Nanobody variants against an MmcQ-like protein

Target, an MmcQ-like protein from Bacillales: MVTTDDVRDLALSLSETEEHEHLGKLSFRVRNKIFAVIQPDGVSVAMKTTHDNREAYTSIAPEVFRVPDSFAKLSFMMVRIDRINQKEFGDLLIQAWKLVSPKKLVKAYSESCNR

Starting nanobody, numbered sequentially along the chain: QGQLVESGGGLVQPGGSLRLSCADAGDDFELIYEAWYRQAPGKERELVARITSEGPTTYADFVKGRFTISRDNAKSTLYLQMNSLKPEDTAMYYCARLSRDPVTGIVTIYWGQGTRVTVSA

This is the structural model for those sequences.
Amino acid sequence: MVTTDDVRDLALSLSETEEHEHLGKLSFRVRNKIFAVIQPDGVSVAMKTTHDNREAYTSIAPEVFRVPDSFAKLSFMMVRIDRINQKEFGDLLIQAWKLVSPKKLVKAYSESCNR
Amino acid sequence: QGQLVESGGGLVQPGGSLRLSCADAGDDFELIYEAWYRQAPGKERELVARITSEGPTTYADFVKGRFTISRDNAKSTLYLQMNSLKPEDTAMYYCARLSRDPVTGIVTIYWGQGTRVTVSA
Repeated sequence: MVTTDDVRDLALSLSETEEHEHLGKLSFRVRNKIFAVIQPDGVSVAMKTTHDNREAYTSIAPEVFRVPDSFAKLSFMMVRIDRINQKEFGDLLIQAWKLVSPKKLVKAYSESCNR
Repeated sequence: QGQLVESGGGLVQPGGSLRLSCADAGDDFELIYEAWYRQAPGKERELVARITSEGPTTYADFVKGRFTISRDNAKSTLYLQMNSLKPEDTAMYYCARLSRDPVTGIVTIYWGQGTRVTVSA
């Protein structure tokens, strides 16, 4: 189970991540590009993804991953953080961060993990 | 070719047990999830159980402690132990795998062909 504090802590551990609050939503961004948004309900996070990847996730775990109609033309999916474990969420958040980050930042991250 | 092959289905009386197996040929991709689904005639496919690459599991509400999902990493084999079987458990059972290509980040879902479970007096 992942809490909103866990989301915040993990997101802010990723390079150049900035936190912004607006209308009860807490967004995480790299150079003003959003990769995650904690929803006001405290159990949902909108996560940057690709259309193909979100189709795969929603197919295997629809109770965890869903695509609201409002996301139809966006590259995001909704994740129930109360229905996902820490490792799975962490991997997703890192992928979301990679999707919005400059190649140089992503390369530095990959080298620090692979040593 | 990364194919999933189920076995262990069959005919069993109510209250009986079966153990389903799913041979996962594996590949170089990062395993995210493995799962068992079932589909009864005229019904939609539904989740039975899911296991993460690190071990945590999720069960559908109808399982109510009767089934146990597990994985033998050494044999690359997924299992579903089904106890206290009921006629409503009659369905085709499918295994599925969600994997990520570590180079591209592309996520792919693979499905087996299914194994039939029939619970009948």

All structures and outcomes here are computed predictions, and none has been checked by experiment.

1. R100K changes a CDR3 arginine that hydrogen-bonds to target Y57 and rests against Q95. The mutation is expected to hurt, so the starting design remains the parent sequence. Lysine forms a salt bridge with target D91 but gives up both earlier contacts, and binder T52 loses touch with target E88. Positive charge alone apparently cannot replace arginine's broad guanidinium group.

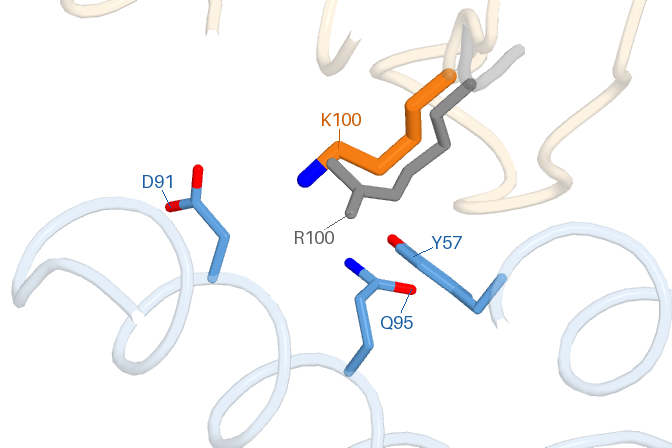
R100K with target Y57, D91 and Q95, showing the old side chain in gray, the new one in orange and target residues in blue. Only one of the repeated predictions is pictured each time, with dashes for its possible hydrogen bonds; a bond that most other predictions lack is treated as absent in the text.

2. E54Q+R100L alters a CDR2 glutamate lying against target K87, along with the arginine that meets target Y57 and Q95. The pair is expected to hurt and is dropped. Binder Q54 still touches target K87, while the leucine finds no lasting partner. Losing the arginine is a plausible cause, though removing a negative charge beside a lysine could contribute.

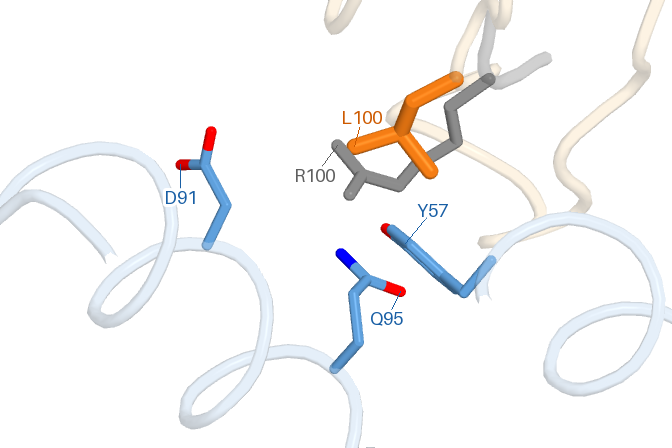
R100L with target Y57, D91 and Q95.

3. R50M+R97W replaces two binder arginines: R50 touches target A61 and forms a salt bridge with E63, while R97 only grazes target I60. This is expected to hurt badly, and neither mutation is kept. The variant cannot be placed reliably on the target, so there are no new contacts to interpret. Either the missing charge or the tryptophan's bulk could be responsible.

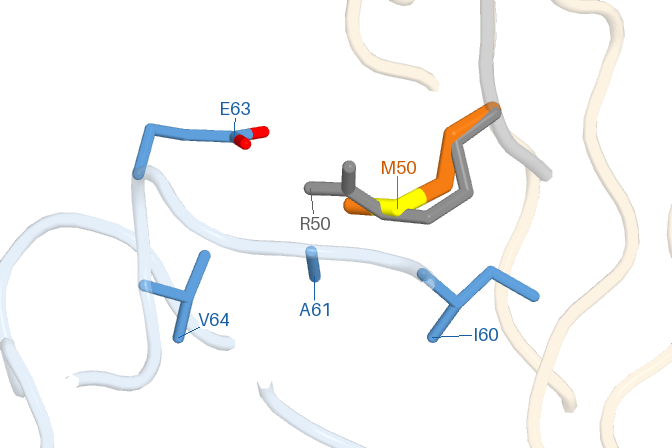
R50M laid onto the parent sequence's pose, with target I60, A61, E63 and V64.

4. T52S removes a methyl group from a CDR2 threonine that sits against target E88. It is expected to help and enters the parent sequence. Serine only brushes target N85 here, although later models of the same sequence show a hydrogen bond. A small, unbranched polar residue may fit more easily beside that asparagine.

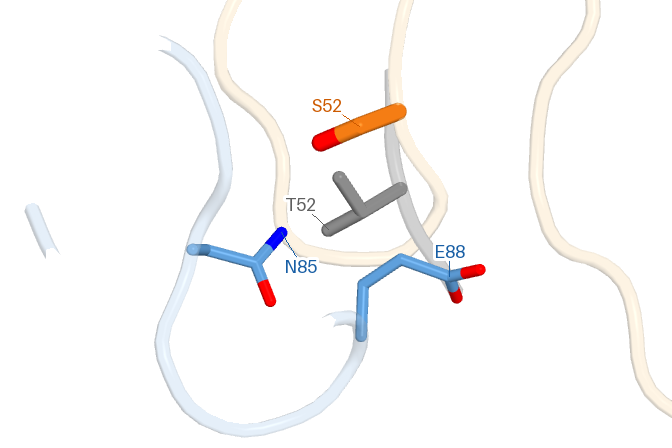
T52S with target N85 and E88.

5. I106K+I109L changes two CDR3 isoleucines, the first hardly reaching target N53 and the second covering target A56, S59 and I60. Together they are expected to help, and both carry forward. Binder K106 remains at the fringe of target N53, and the leucine's contact narrows to target I60. The contacts do not explain the gain, and neither mutation can be credited separately.

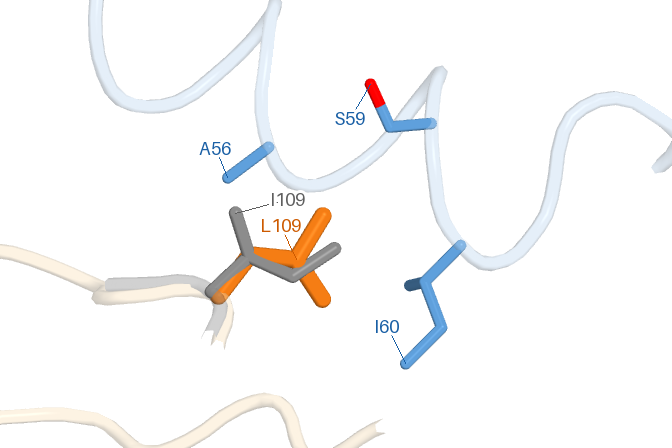
I109L with target A56, S59 and I60.

6. S52D+V107L changes the serine bonded to target N85 and a CDR3 valine that nestles against target N53 and Y57, with a backbone hydrogen bond to N53. The combination is expected to hurt a great deal, leaving the parent sequence unchanged. Aspartate keeps the bond to target N85. Leucine reaches target A56 but loses the backbone bond, and binder L98 loses its own contact with A56. This suggests crowding in CDR3, although the trial cannot separate the mutations.

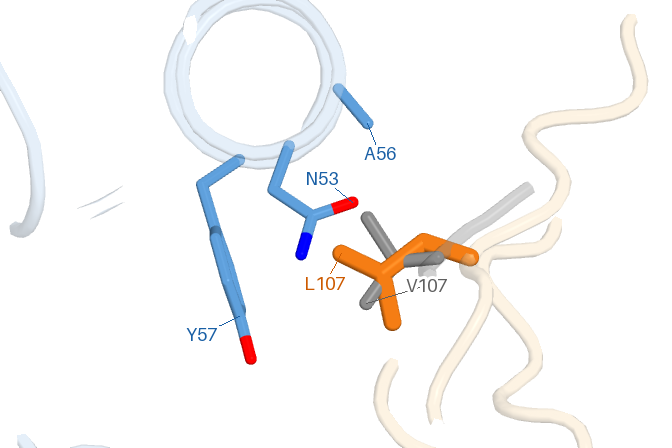
V107L with target N53, A56 and Y57.

7. I32F+R100Y puts aromatic rings in place of CDR1 I32, which touches target Y57, and CDR3 R100, now modelled in a salt bridge with target D91. These mutations are expected to hurt and are set aside. Phenylalanine spans target Y57, E88 and L92, tyrosine hydrogen-bonds to D91, and binder Y33 picks up target A61. The added packing may not repay the loss of a positive charge beside an acidic patch.

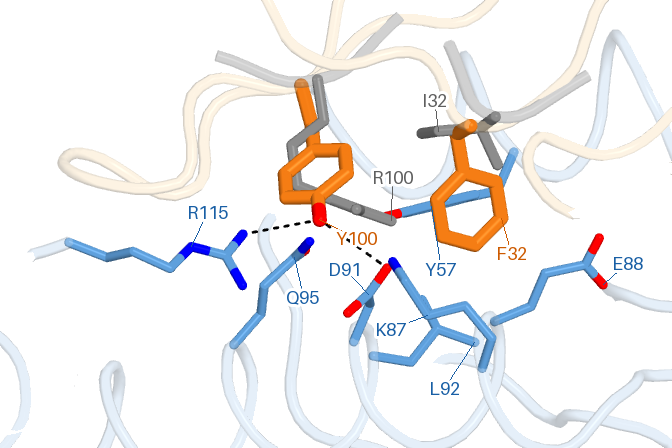
I32F+R100Y with target Y57, K87, E88, D91, L92, Q95 and R115.

8. V107L alone lengthens the valine that lies against target N53 and Y57. It is expected to hurt severely and is not retained. The backbone bond to target N53 survives and leucine adds A56, but binder I32 loses target Y57 and binder L98 loses target A56. The longer side chain seems to displace its neighbors, which could also account for trial 6 without any harm from S52D.

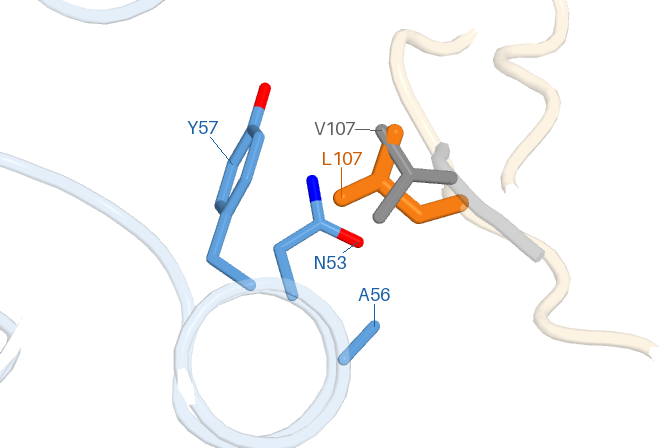
V107L with target N53, A56 and Y57.

9. A35Y+T104L enlarges a CDR1 alanine facing target I60 and replaces a CDR3 threonine that has no consistent partner. The pair is expected to hurt greatly, so the parent sequence stands. No dependable binding arrangement emerges. A tyrosine probably cannot fit where a methyl group meets target I60, though an effect of T104L on the loop cannot be excluded.

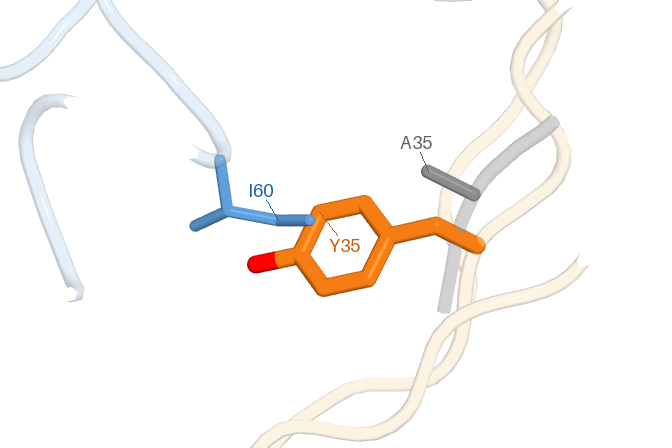
A35Y with target I60.

10. S52D+P56S changes the serine that hydrogen-bonds to target N85 and a CDR2 proline with no regular target contact. This combination is expected to help, and both mutations join the parent sequence. Aspartate preserves the bond, and binder S56 remains without a partner. Elsewhere, binder Y33 gains target A61 and binder E54 leaves target K87. A carboxylate may accept the asparagine's hydrogen bond better, or removing proline may relax the loop, but the two effects are not separated.

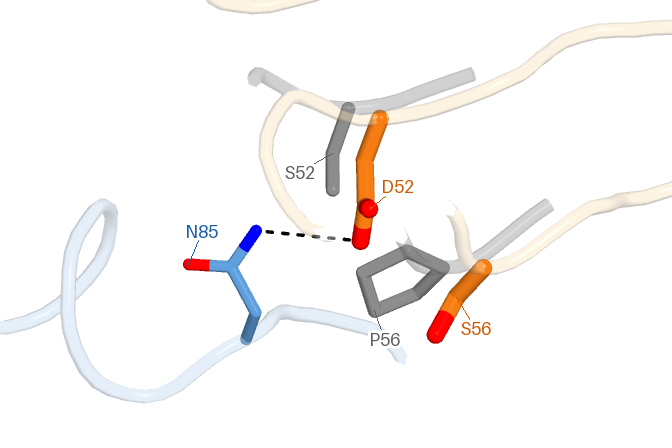
S52D+P56S with target N85.

11. I32Y+G105S replaces the isoleucine now touching target Y57 and E88 and a CDR3 glycine whose backbone bonds to target N53. The change is expected to hurt and is discarded. Tyrosine adds a hydrogen bond to target D91, serine adds one to Q95, and binder Y33 engages target E88. However, binder R100 loses its bonds to target Y57 and E88, and binder A35 comes off target I60. The new contacts appear to compete with more useful ones.

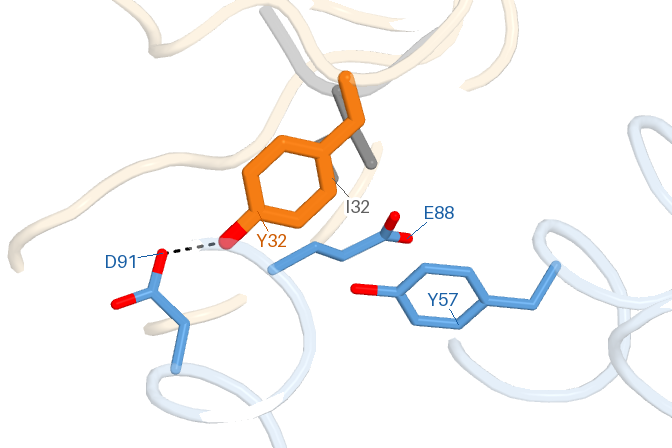
I32Y with target Y57, E88 and D91.

12. T58Q+V107Y alters a CDR2 threonine just within reach of target E63 and the valine against target N53 and Y57. It is expected to hurt substantially, and neither mutation carries forward. Glutamine hydrogen-bonds to target E63 and tyrosine to Y57, but the backbone bond from position 107 to target N53 disappears. Binder A35 and R50 lose their packing against target I60, and binder R100 loses its bond to target Y57. The large ring may be wedging the surfaces apart.

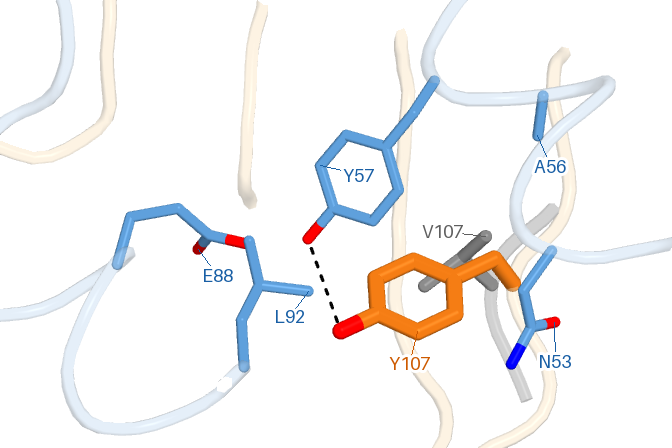
V107Y with target N53, A56, Y57, E88 and L92.

13. G105A+L109F enlarges the glycine bonded through its backbone to target N53 and the leucine resting on target I60. The pair is expected to hurt, and the parent sequence stays as it is. Alanine touches target Q95 but loses the backbone bond, while phenylalanine spreads over target A56, S59 and I60. The loop may need glycine's flexibility, or the ring may be too bulky for this spot.

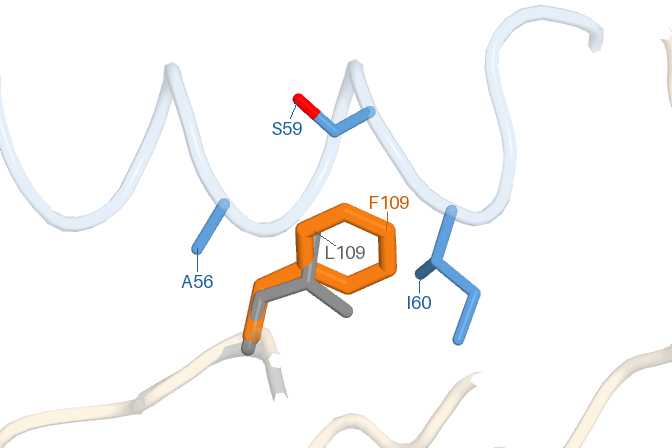
L109F with target A56, S59 and I60.

14. V107Y, now by itself, replaces the valine that contacts target N53 and Y57. This is expected to hurt badly and is not adopted. Tyrosine hydrogen-bonds to target Y57 and E88, but binder positions 105 and 107 both lose their backbone bonds to target N53. Binder A35 again leaves target I60, and binder R100 loses its bond to target Y57. As with leucine, extra bulk seems to disturb the surrounding fit, which would suffice to explain trial 12.

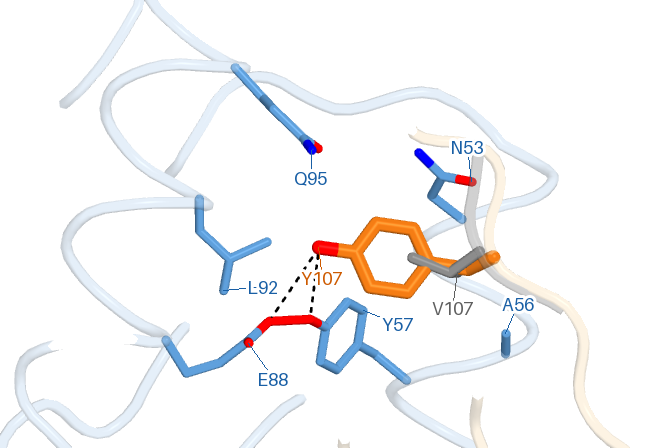
V107Y with target N53, A56, Y57, E88, L92 and Q95.

15. S53D+K106S changes two peripheral binder residues, S53 skimming target N85 and K106 skimming target N53. The mutations are expected to hurt severely and are left out. Aspartate gains a hydrogen bond to target N85 and a salt bridge with K87, and the new serine stays peripheral, so the contacts do not explain the result. One possibility is electrostatic: the aspartate sits between binder D52 and E54, and both mutations make the binder more negative against a site with several acidic residues.

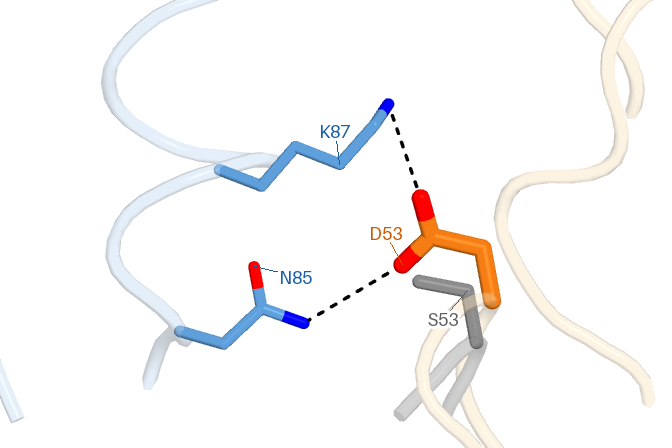
S53D with target N85 and K87.

16. V107L is tried on the parent sequence that now carries D52 and S56, where the valine still meets target N53 and Y57. Once more it is expected to hurt greatly, and valine stays. Leucine keeps the backbone bond and reaches target A56, which binder L98 again loses. That exchange occurs in every V107L variant, supporting the idea that the two leucines compete for space.

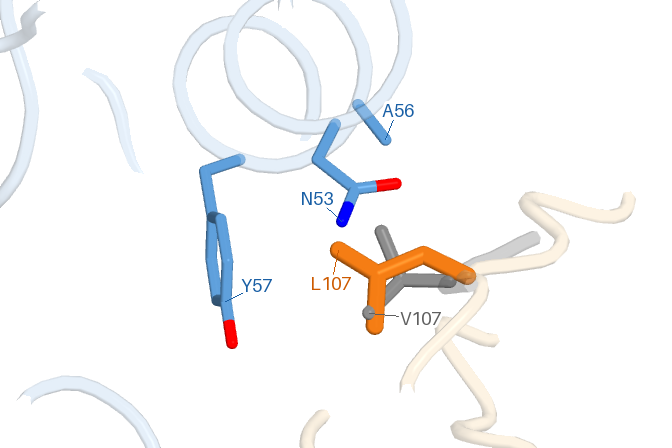
V107L with target N53, A56 and Y57.

17. D52I+R97T replaces the aspartate bonded to target N85 and the CDR3 arginine at the edge of target I60. This is expected to hurt, and neither is kept. Isoleucine lies against target N85 and E88 without a hydrogen bond, and threonine hardly touches I60. Binder Y33 gains target E88 and binder E54 bonds to target N85, but binder I32, A35 and Y37 lose contacts with target Y57, I60 and S59, respectively. Position 52 may prefer a polar residue, or binder R97 may support the fit indirectly.

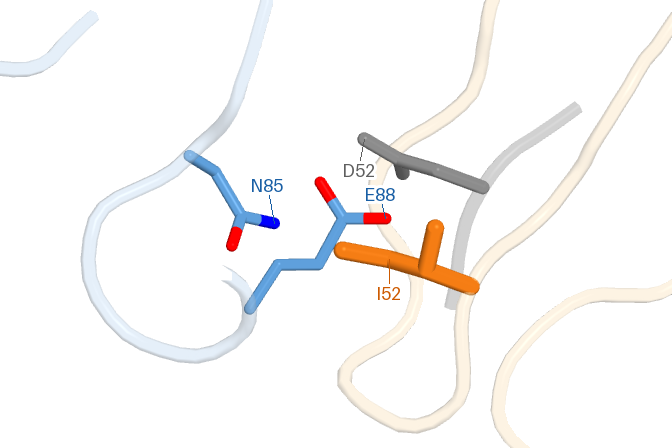
D52I with target N85 and E88.

The best design overall is the parent sequence from trial 10, which differs from the start by T52D+P56S+I106K+I109L. It is predicted to bind far better than the start, with a confidently modelled interface.

Final sequence: QGQLVESGGGLVQPGGSLRLSCADAGDDFELIYEAWYRQAPGKERELVARIDSEGSTTYADFVKGRFTISRDNAKSTLYLQMNSLKPEDTAMYYCARLSRDPVTGKVTLYWGQGTRVTVSA

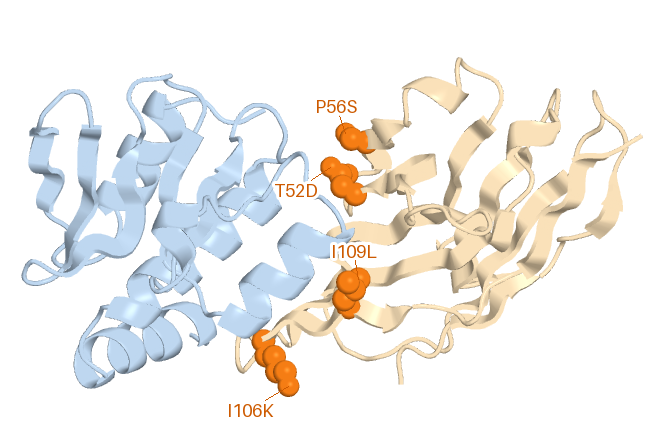
The whole final complex, with the target in pale blue, the binder in pale orange and the side chains that differ from the start as orange spheres.

The predictions favor a close, mostly hydrophobic fit around target A56, Y57 and I60, supplied by binder I32, Y33, A35, L98, V107 and L109. Position 107 gives the clearest lesson: compact valine is strongly preferred to leucine or tyrosine. Paired mutations suggest, less directly, keeping an aliphatic residue at 32, alanine at 35, glycine at 105 and leucine at 109.

Around that core, the favored design bonds the backbones of binder G105 and V107 to target N53, and binder framework Y37 to the backbone of target S59 and I60. Arginine appears to suit binder position 50, opposite target E63, and position 100, where it reaches target Y57, E88 and D91 and where even lysine falls short. Position 52 seems best with a small polar side chain that can bond to target N85.

The predictions argue against adding bulk to the core, removing those arginines and, more tentatively, adding further negative charge to CDR2 while giving up binder K106. Many lower-ranked variants gain contacts at the mutated residue, so judge each new contact by what its neighbors lose.